# Tuning a minibinder against a Helotiales ankyrin repeat protein

The target is an ankyrin repeat protein from Helotiales: MSFGKPVHQSIAEAVPGNHVDVVEYLLRQNGIEAPLQHRNSRGENVLLLAARLCNPAMFRLLAPRFKEGIHQTDNQKETALVRIIQHSSVSMDRYESAQILLAEGGATGDDCFEDGQ

The starting minibinder is: GPEETVRNFNIGMAYSKDPKLRKEGIKDAVEFIKLLGDPQKLAKFSAGDLLEKYKVSKEYLEIVKKVLEKNGLDTSEVDEVLNQ

Computed backbone of the complex, before any changes:
């Protein structure tokens, strides 16, 4: 999994690939905290990558690890929550994914657009 | 003091190319998502209120219906609008 690759590359592949079991394994590895903070050339951390698919199970794994980082934005100034809201389909998965992000990052805060300002 | 500011929520503005309107639409969408997480409060809105206040589409009313059903709450007003 991370053999021959940095851990941040392994989790950055598993998340958009929707490999929930692989992500769960990687999250238990020593040293995962720095890879969770890693951002690709588009400014995306793995939480932002997860917003491409709106799988609530993935958000249940990732969101608790991203305290203040849950509000981080990509290079287009969009948080993961904004990406979910702007996803083209309306579904319970979108609602549940959005709820997970609000509960973990915003039971006390909700400035989804004011990150980095 | 709180003034009775009539605030027309418009989730559709979340898709606007105007950044200020888009920002307001996303804020309204977040408030709607929070409302979906409070089924007892959600049940107090008529379908007309949801359409007017939140500018929701039929797809969003389907989500409202599912939330109400999951919590054993009345869906008759939402059903009436969905069947139009």
């Amino acid at each position: 999994m991370s053999f021959g690759k940095p851990v941040h590359q392994s989790i950055a592949e598993a998340v958009p690939g929707n490999h929930v079991d692989v992500v769960e394994y990687l999250l238990r590895q020593n040293g995962i905290e720095a890879p969770l903070q890693h951002r690709n050339s588009r400014g995306e951390n793995v939480l932002l990558l997860a917003a491409r698919l709106c799988n609530p199970a993935m958000f249940r794994l990732l969101a608790p690890r991203f305290k203040e980082g849950i509000h981080q934005t990509d290079n287009q100034k969009e948080t993961a929550l904004v990406r979910i809201i702007q996803h083209s389909s309306v579904s319970m998965d979108r609602y549940e994914s959005a709820q997970i992000l609000l509960a973990e990052g915003g039971a006390t805060g909700d400035d989804c657009f004011e990150d980095g300002q | 003091g709180p003034e009775e500011t009539v605030r027309n929520f418009n989730i559709g503005m979340a898709y606007s190319k105007d950044p200020k309107l888009r920002k307001e639409g996303i804020k309204d969408a977040v408030e709607f998502i929070k409302l979906l997480g409070d089924p007892q409060k959600l049940a107090k809105f008529s379908a007309g209120d949801l359409l007017e206040k939140y500018k929701v589409s039929k797809e969003y009313l389907e989500i409202v219906k599912k939330v109400l059903e999951k919590n054993g709450l009345d869906t008759s007003e939402v059903d009436e609008v969905l069947n139009q």

Every structure and binding outcome here is a computational prediction, and none comes from an assay.

## Mutant 1

Do the binder substitutions A to I at position 29, L to F at 36 and Y to W at 60 tend to improve or spoil predicted binding? They tend to spoil it, so the starting design remains the running best.

The larger side chains keep their target partners: I85, Y95 and V90, respectively. Elsewhere, binder Y15 loses its hold on target I85 and Q86, suggesting that the added bulk disturbs the fit.

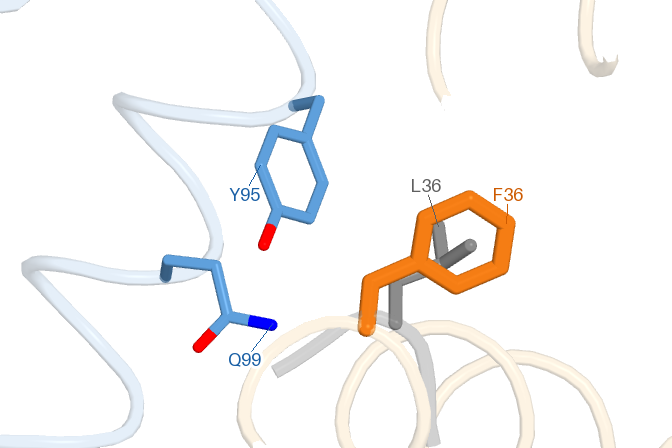
L to F at binder position 36 near target Y95 and Q99, with the old side chain gray, the new one orange and target residues blue. These views use one predicted model apiece and draw its polar contacts as dashes; some don't hold up in repeat predictions, and the text doesn't count them.

## Mutant 2

With Y to K at position 15, L to I at 21 and Y to E at 60, would the binder lose grip? No, its predicted grip tightens, and this becomes the running best.

Binder Y60 only rested against target V90. E60 keeps that contact, hydrogen-bonds to target Y95 and forms a salt bridge with target R94. Binder K15 still meets target Q86, while I21 makes no steady contact. The glutamate's polar partners plausibly help, though no mutant isolates it.

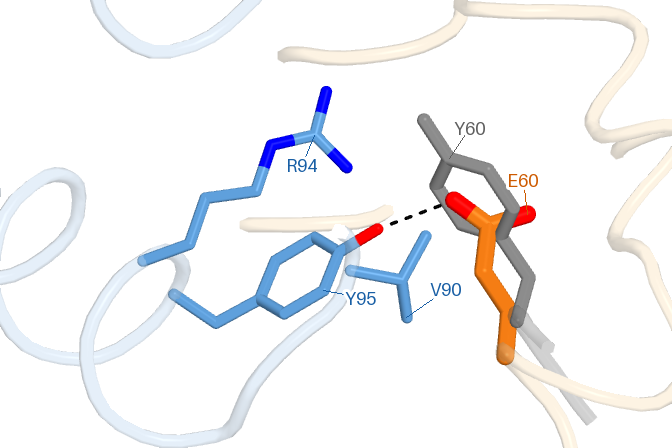
Y to E at position 60, with target V90, R94 and Y95.

## Mutant 3

How do K to Y at position 23, I to M at 26 and L to R at 36 affect affinity? Predicted affinity decreases sharply.

No reliable binding arrangement emerges, so the new contacts are unknown. In the running best, binder K23 meets target F113, I26 lies against target V82, I85 and F113, and L36 rests on target Y95. Charged arginine may be a poor stand-in for that leucine.

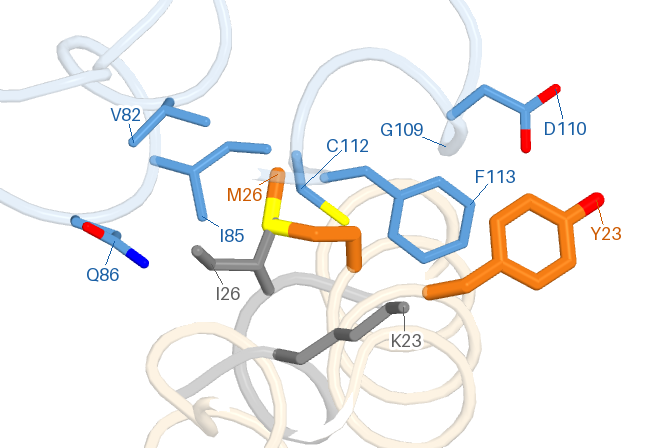
I to M at position 26 and K to Y at 23, with target V82, I85 and F113.

## Mutant 4

Good or bad for binding: K to V at position 23, I to V at 26 and E to D at 59? Bad, the prediction says.

Binder V23 keeps target F113 and adds Q117, and D59 stays on target V90. Binder V26, however, trades target V82 and I85 for G109 and C112, perhaps giving up useful hydrophobic burial.

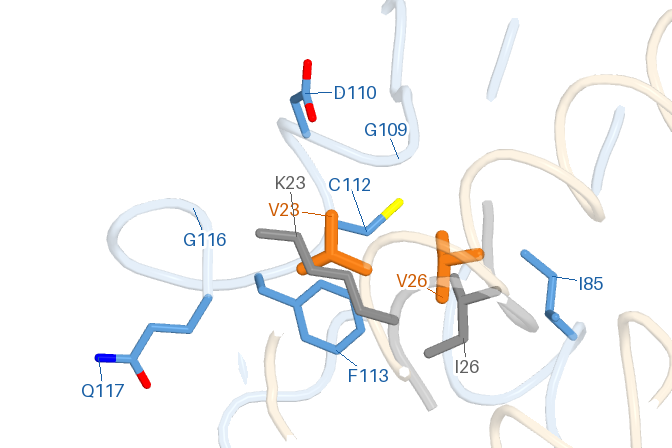
I to V at position 26 and K to V at 23, with target I85, C112 and F113.

## Mutant 5

Would A to V at position 29, F to E at 32 and L to R at 36 mature affinity? No, they severely erode predicted affinity.

The binder has no dependable placement. Its A29 had touched target I85, while F32 and L36 both lay against target Y95. Surrounding that ring with charges probably removes a nonpolar resting surface.

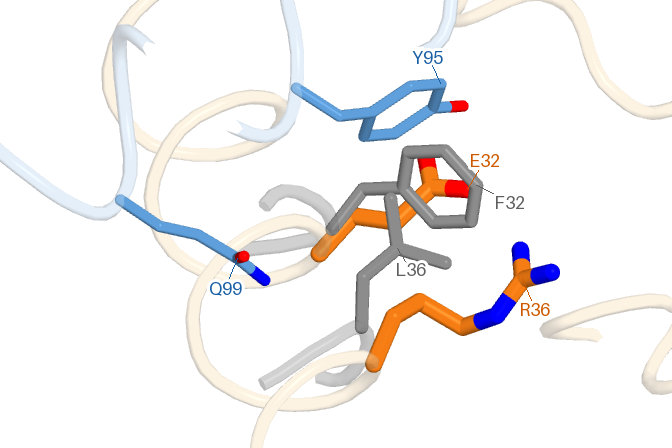
L to R at position 36 and F to E at 32, with target Y95 and Q99.

## Mutant 6

Is the effect of K to L at position 15, V to L at 30 and L to S at 36 positive, negative or null? Strongly negative, as modelled.

The binder residues replaced had contacted target Q86, L102 and Y95, respectively. Small, polar serine may cover Y95 poorly, but the complex is too uncertain to identify a cause.

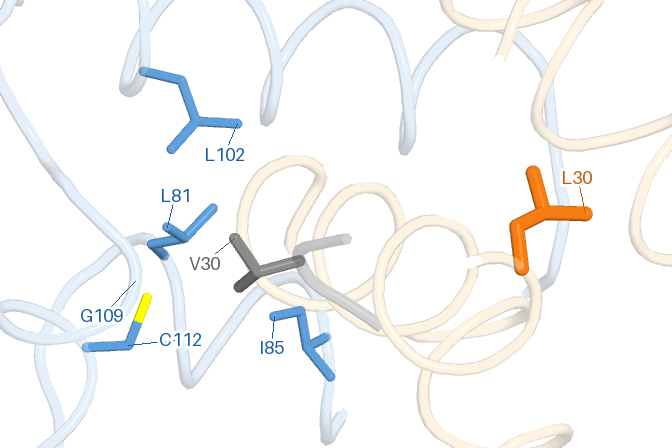
V to L at position 30, laid onto the earlier design's pose, with target L81, I85 and L102.

## Mutant 7

Do R to I at position 22, I to V at 26 and I to L at 33 improve or spoil predicted binding? They spoil it badly.

Binder I33 nestles among target I85, Y95, A98, Q99 and L102. Leucine keeps the backbone hydrogen bond to Q99 but packs only against I85 and A98, while binder I22 and V26 merely graze the target. Shape seems to matter here as well as hydrophobicity.

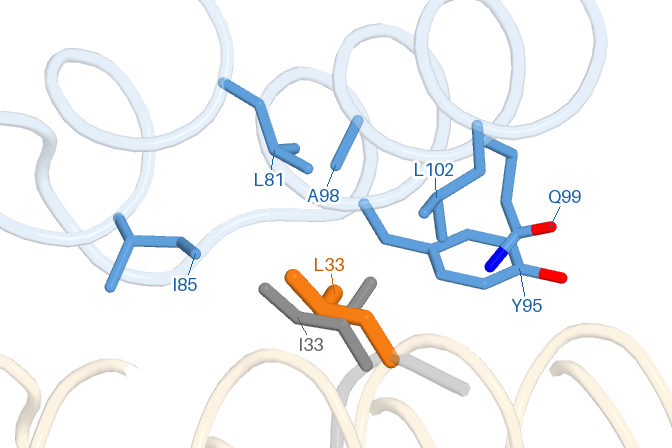
I to L at position 33, with target I85, Y95, A98, Q99 and L102.

## Mutant 8

Would K to E at position 15, F to S at 32 and E to R at 59 cost the binder its grip? Yes, its predicted grip loosens greatly.

Binder R59 still reaches target V90, but E15 only brushes target Q86 and S32 lets go of target Y95. Binder I33's contact and E60's hydrogen bond with Y95 also vanish, hinting that the phenylalanine supports its neighbors.

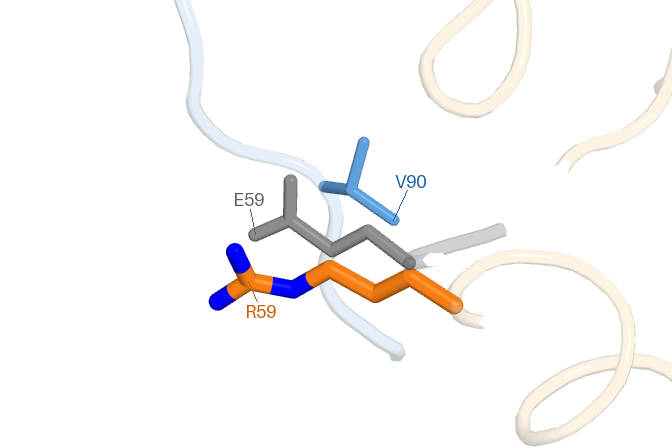
E to R at position 59, with target V90.

## Mutant 9

What do K to R at position 23, L to Y at 36 and E to H at 60 do to affinity? Computed affinity drops steeply.

Binder R23 gains a salt bridge to target D115, and Y36 spreads across target M92, Y95 and Q99. Binder H60 keeps the hydrogen bond to Y95 but loses the bridge to target R94. That loss may contribute, though the contacts hardly explain so large a drop.

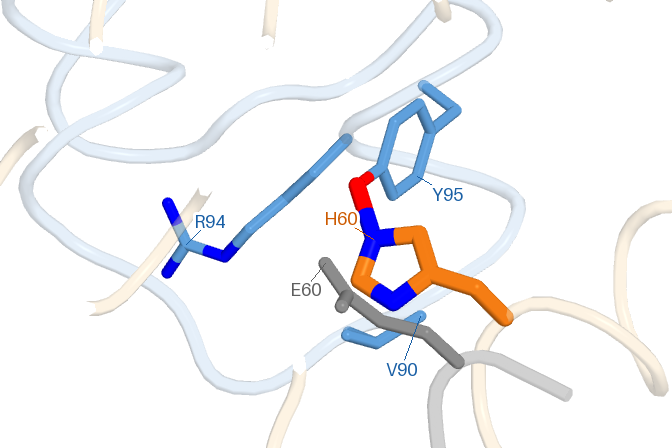
E to H at position 60, with target V90, R94 and Y95.

## Mutant 10

Are G to L at position 12, A to T at 14 and D to E at 49 good or bad for binding? Good, by prediction, and all three join mutant 2's substitutions in the running best.

Binder T14 keeps alanine's backbone hydrogen bond to target Q86 and adds packing against target I85. Nearby, binder I11 picks up target S88. Binder L12 and E49 make no steady target contact, although replacing glycine could steady the helix carrying I11 and T14. The credit cannot be divided.

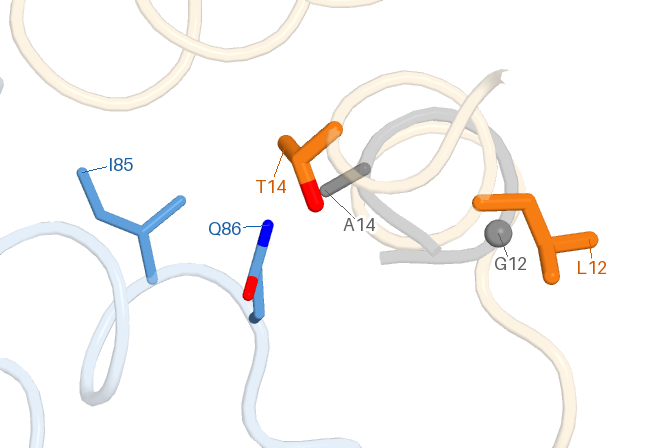
A to T at position 14 and G to L at 12, with target I85 and Q86.

## Mutant 11

Is K to R at positions 23, 27 and 34 an affinity-maturing change? No, predicted affinity stays about flat, and the running best keeps its lysines.

Binder R23 gains target F113 and a salt bridge to D115, while R27 loses lysine's faint touch on D115. Binder R34 stays against target L102 and hydrogen-bonds to the target's A107 backbone. Such polar links may gain little over contact with water.

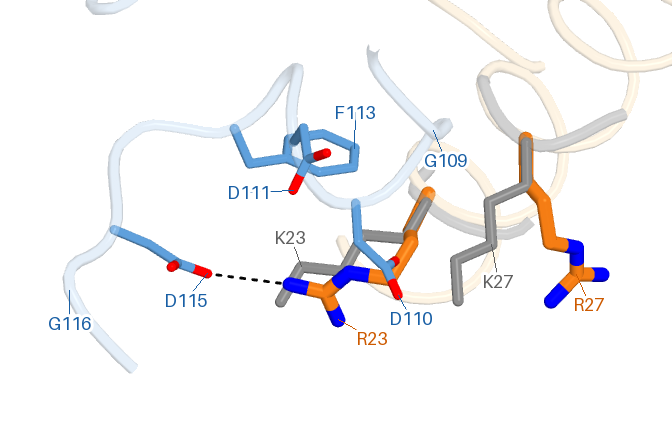
K to R at positions 23 and 27, with target F113 and D115.

## Mutant 12

Positive, negative or null: R to F at position 22, F to K at 32 and E to D at 59? Negative for predicted affinity.

Binder F22 settles against target Q86 and F113, where arginine made only glancing contacts. But K32 loses target Y95, and the shorter D59 scarcely reaches target V90. The binder shifts and T14 loses its contacts, apparently outweighing the new packing.

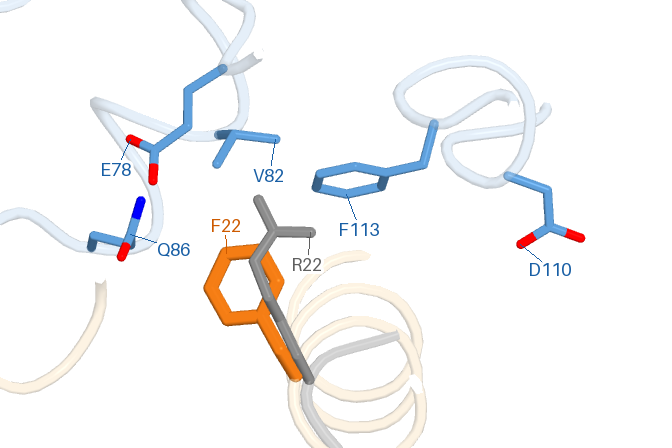
R to F at position 22, with target E78, Q86 and F113.

## Mutant 13

Do T to I at position 14, R to H at 22 and L to Y at 36 help or spoil binding? They are predicted to spoil it severely.

No trustworthy complex results. Binder T14 had held target I85 and Q86, R22 had skimmed target E78 and Q86, and L36 had met target Y95. Larger side chains at 14 and 36 might crowd those sites.

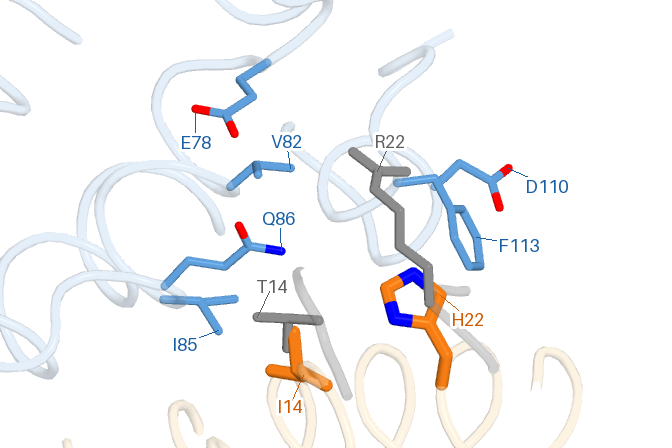
T to I at position 14 and R to H at 22, with target E78, I85 and Q86.

## Mutant 14

With I to E at position 11, R to N at 22 and V to F at 30, would the grip slip? Yes, the modelled grip loosens dramatically.

Binder E11 abandons target Q86 and S88, and N22 has no steady partner. Binder F30 meets target L81, I85 and F113 in place of L102. The binder moves, losing its hydrogen bonds from positions 14 and 15 to Q86, possibly because the ring acts as a wedge.

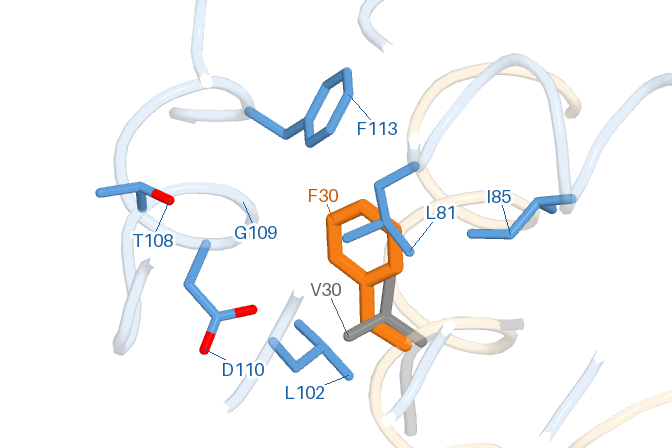
V to F at position 30, with target L81, I85, L102 and F113.

## Mutant 15

How does affinity respond to L to D at position 36, F to K at 45 and E to G at 60? It is predicted to decrease sharply.

The binder's position becomes unresolved. Its L36 and E60 both engaged target Y95, which aspartate and glycine are probably ill suited to cover. Binder F45, in a loop, had no steady target contact but might support the fold.

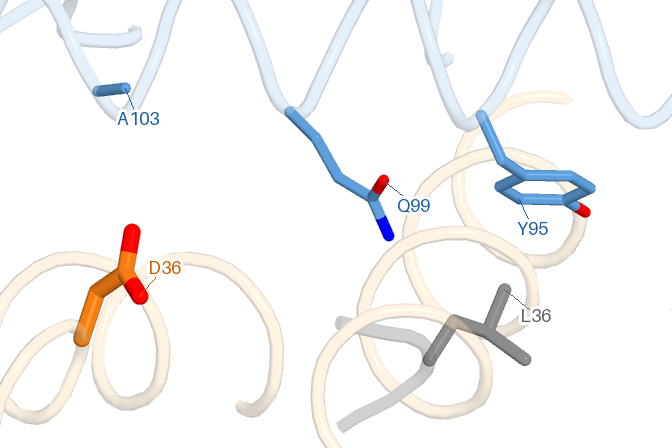
L to D at position 36, laid onto the earlier design's pose, with target Y95, Q99 and A103.

## Mutant 16

Good or bad: T to Q at position 14, K to T at 27 and F to Y at 32? Very bad for predicted binding.

Binder Y32 keeps target Y95, and T27 remains peripheral. Binder Q14 only skims target I85 and Q86, losing the backbone hydrogen bond as the binder shifts. A compact residue may fit better there.

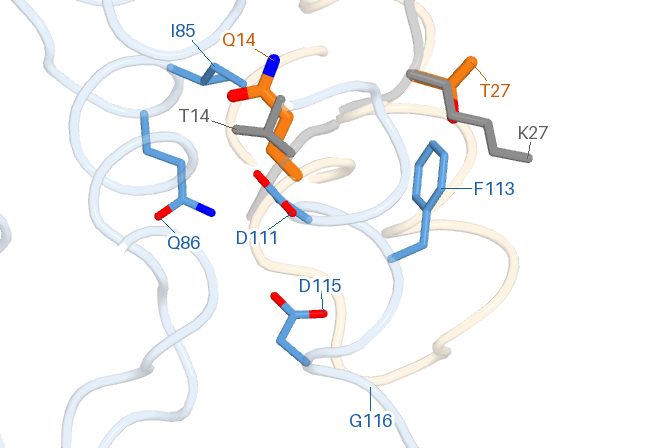
T to Q at position 14 and K to T at 27, with target I85, Q86, F113 and D115.

## Mutant 17

Would N to T at position 8, I to A at 26 and I to V at 63 count as affinity maturation? No, computed affinity erodes heavily.

Binder T8 loses faint contacts with target S88 and V90, and A26 exchanges target T108 for C112. Binder V63 keeps target M92 and Y95 but misses V90 and S91. The shorter side chains likely leave gaps.

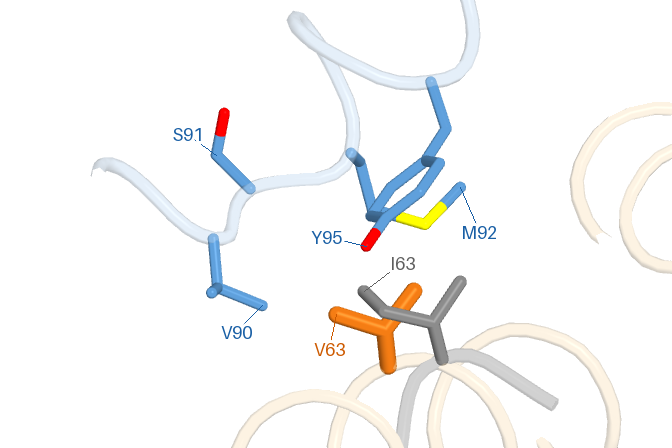
I to V at position 63, with target V90, S91, M92 and Y95.

## Mutant 18

Is the effect of R to S at position 22, E to K at 60 and K to E at 70 positive, negative or null? The predicted effect is strongly negative.

Binder S22 makes no steady contact, and E70 just grazes target M92. Binder K60 loses the hydrogen bond to target Y95 and most of its hold on Y95 and V90, and the binder shifts. A positive charge may be unwelcome near target R94.

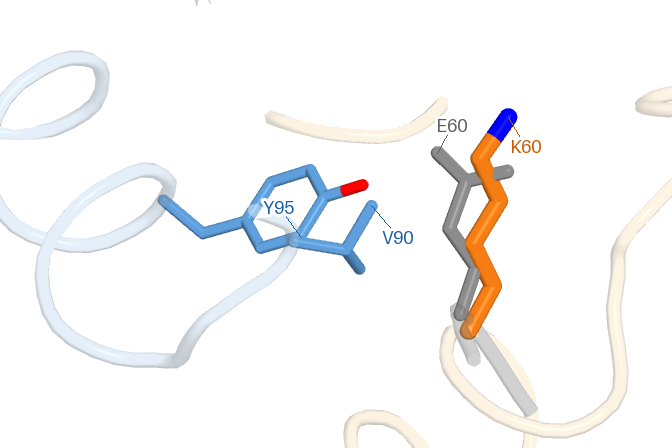
E to K at position 60, with target V90 and Y95.

## Mutant 19

Do I to A at position 26, F to Y at 32 and I to V at 33 improve or spoil binding? They greatly spoil predicted binding.

Binder Y32 stays on target Y95, and A26 moves from target T108 to C112 and F113. Binder V33 keeps most of isoleucine's partners but no longer reaches target I85, suggesting an underfilled pocket. Binder K15 also loses its hydrogen bond to the target's Q86 backbone.

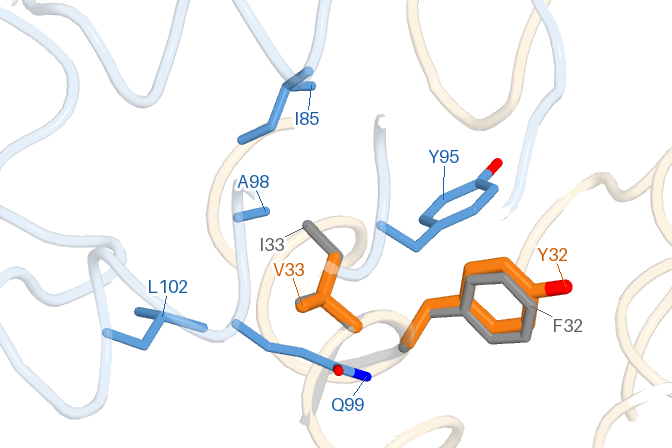
I to V at position 33 and F to Y at 32, with target I85, Y95, A98, Q99 and L102.

## What this target wants

The overall best is mutant 10, which has a confidently modelled interface and is predicted to bind far better than the start. It carries G to L at position 12, A to T at 14, Y to K at 15, L to I at 21, D to E at 49 and Y to E at 60.

Its sequence is: GPEETVRNFNILMTKSKDPKIRKEGIKDAVEFIKLLGDPQKLAKFSAGELLEKYKVSKEELEIVKKVLEKNGLDTSEVDEVLNQ

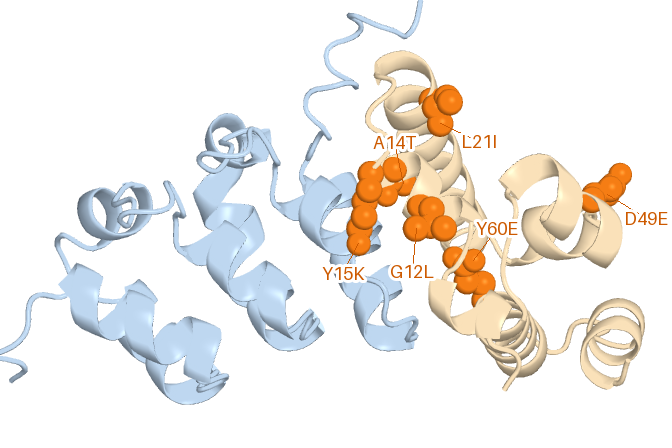
The whole final complex, with the target pale blue, the binder pale orange and side chains that differ from the start as orange spheres.

Because substitutions came in groups, preferences at single positions are inferences. The predictions favor a closely fitted hydrophobic center: binder I33 among target I85, Y95, A98, Q99 and L102, flanked by small A29 and V30, with F32 and L36 against Y95. Every mutant replacing binder I26, F32, I33 or L36 is predicted to bind less well, even with similar side chains.

On one side, they favor binder I11 against target Q86 and S88, compact T14 against I85, and hydrogen bonds to Q86 from T14's backbone and from K15. On the other, they favor binder E59, E60, I63 and V67 along target V90 to Y95. E60 hydrogen-bonds to Y95, though its earlier salt bridge to R94 is not a steady contact in the final model.

The predictions argue against charges at binder positions 32 and 36, extra bulk at 14, 29, 30 and 36, shortened isoleucines at 26, 33 and 63, and a positive charge at 60. Extra arginine contacts at the rim bring no predicted gain.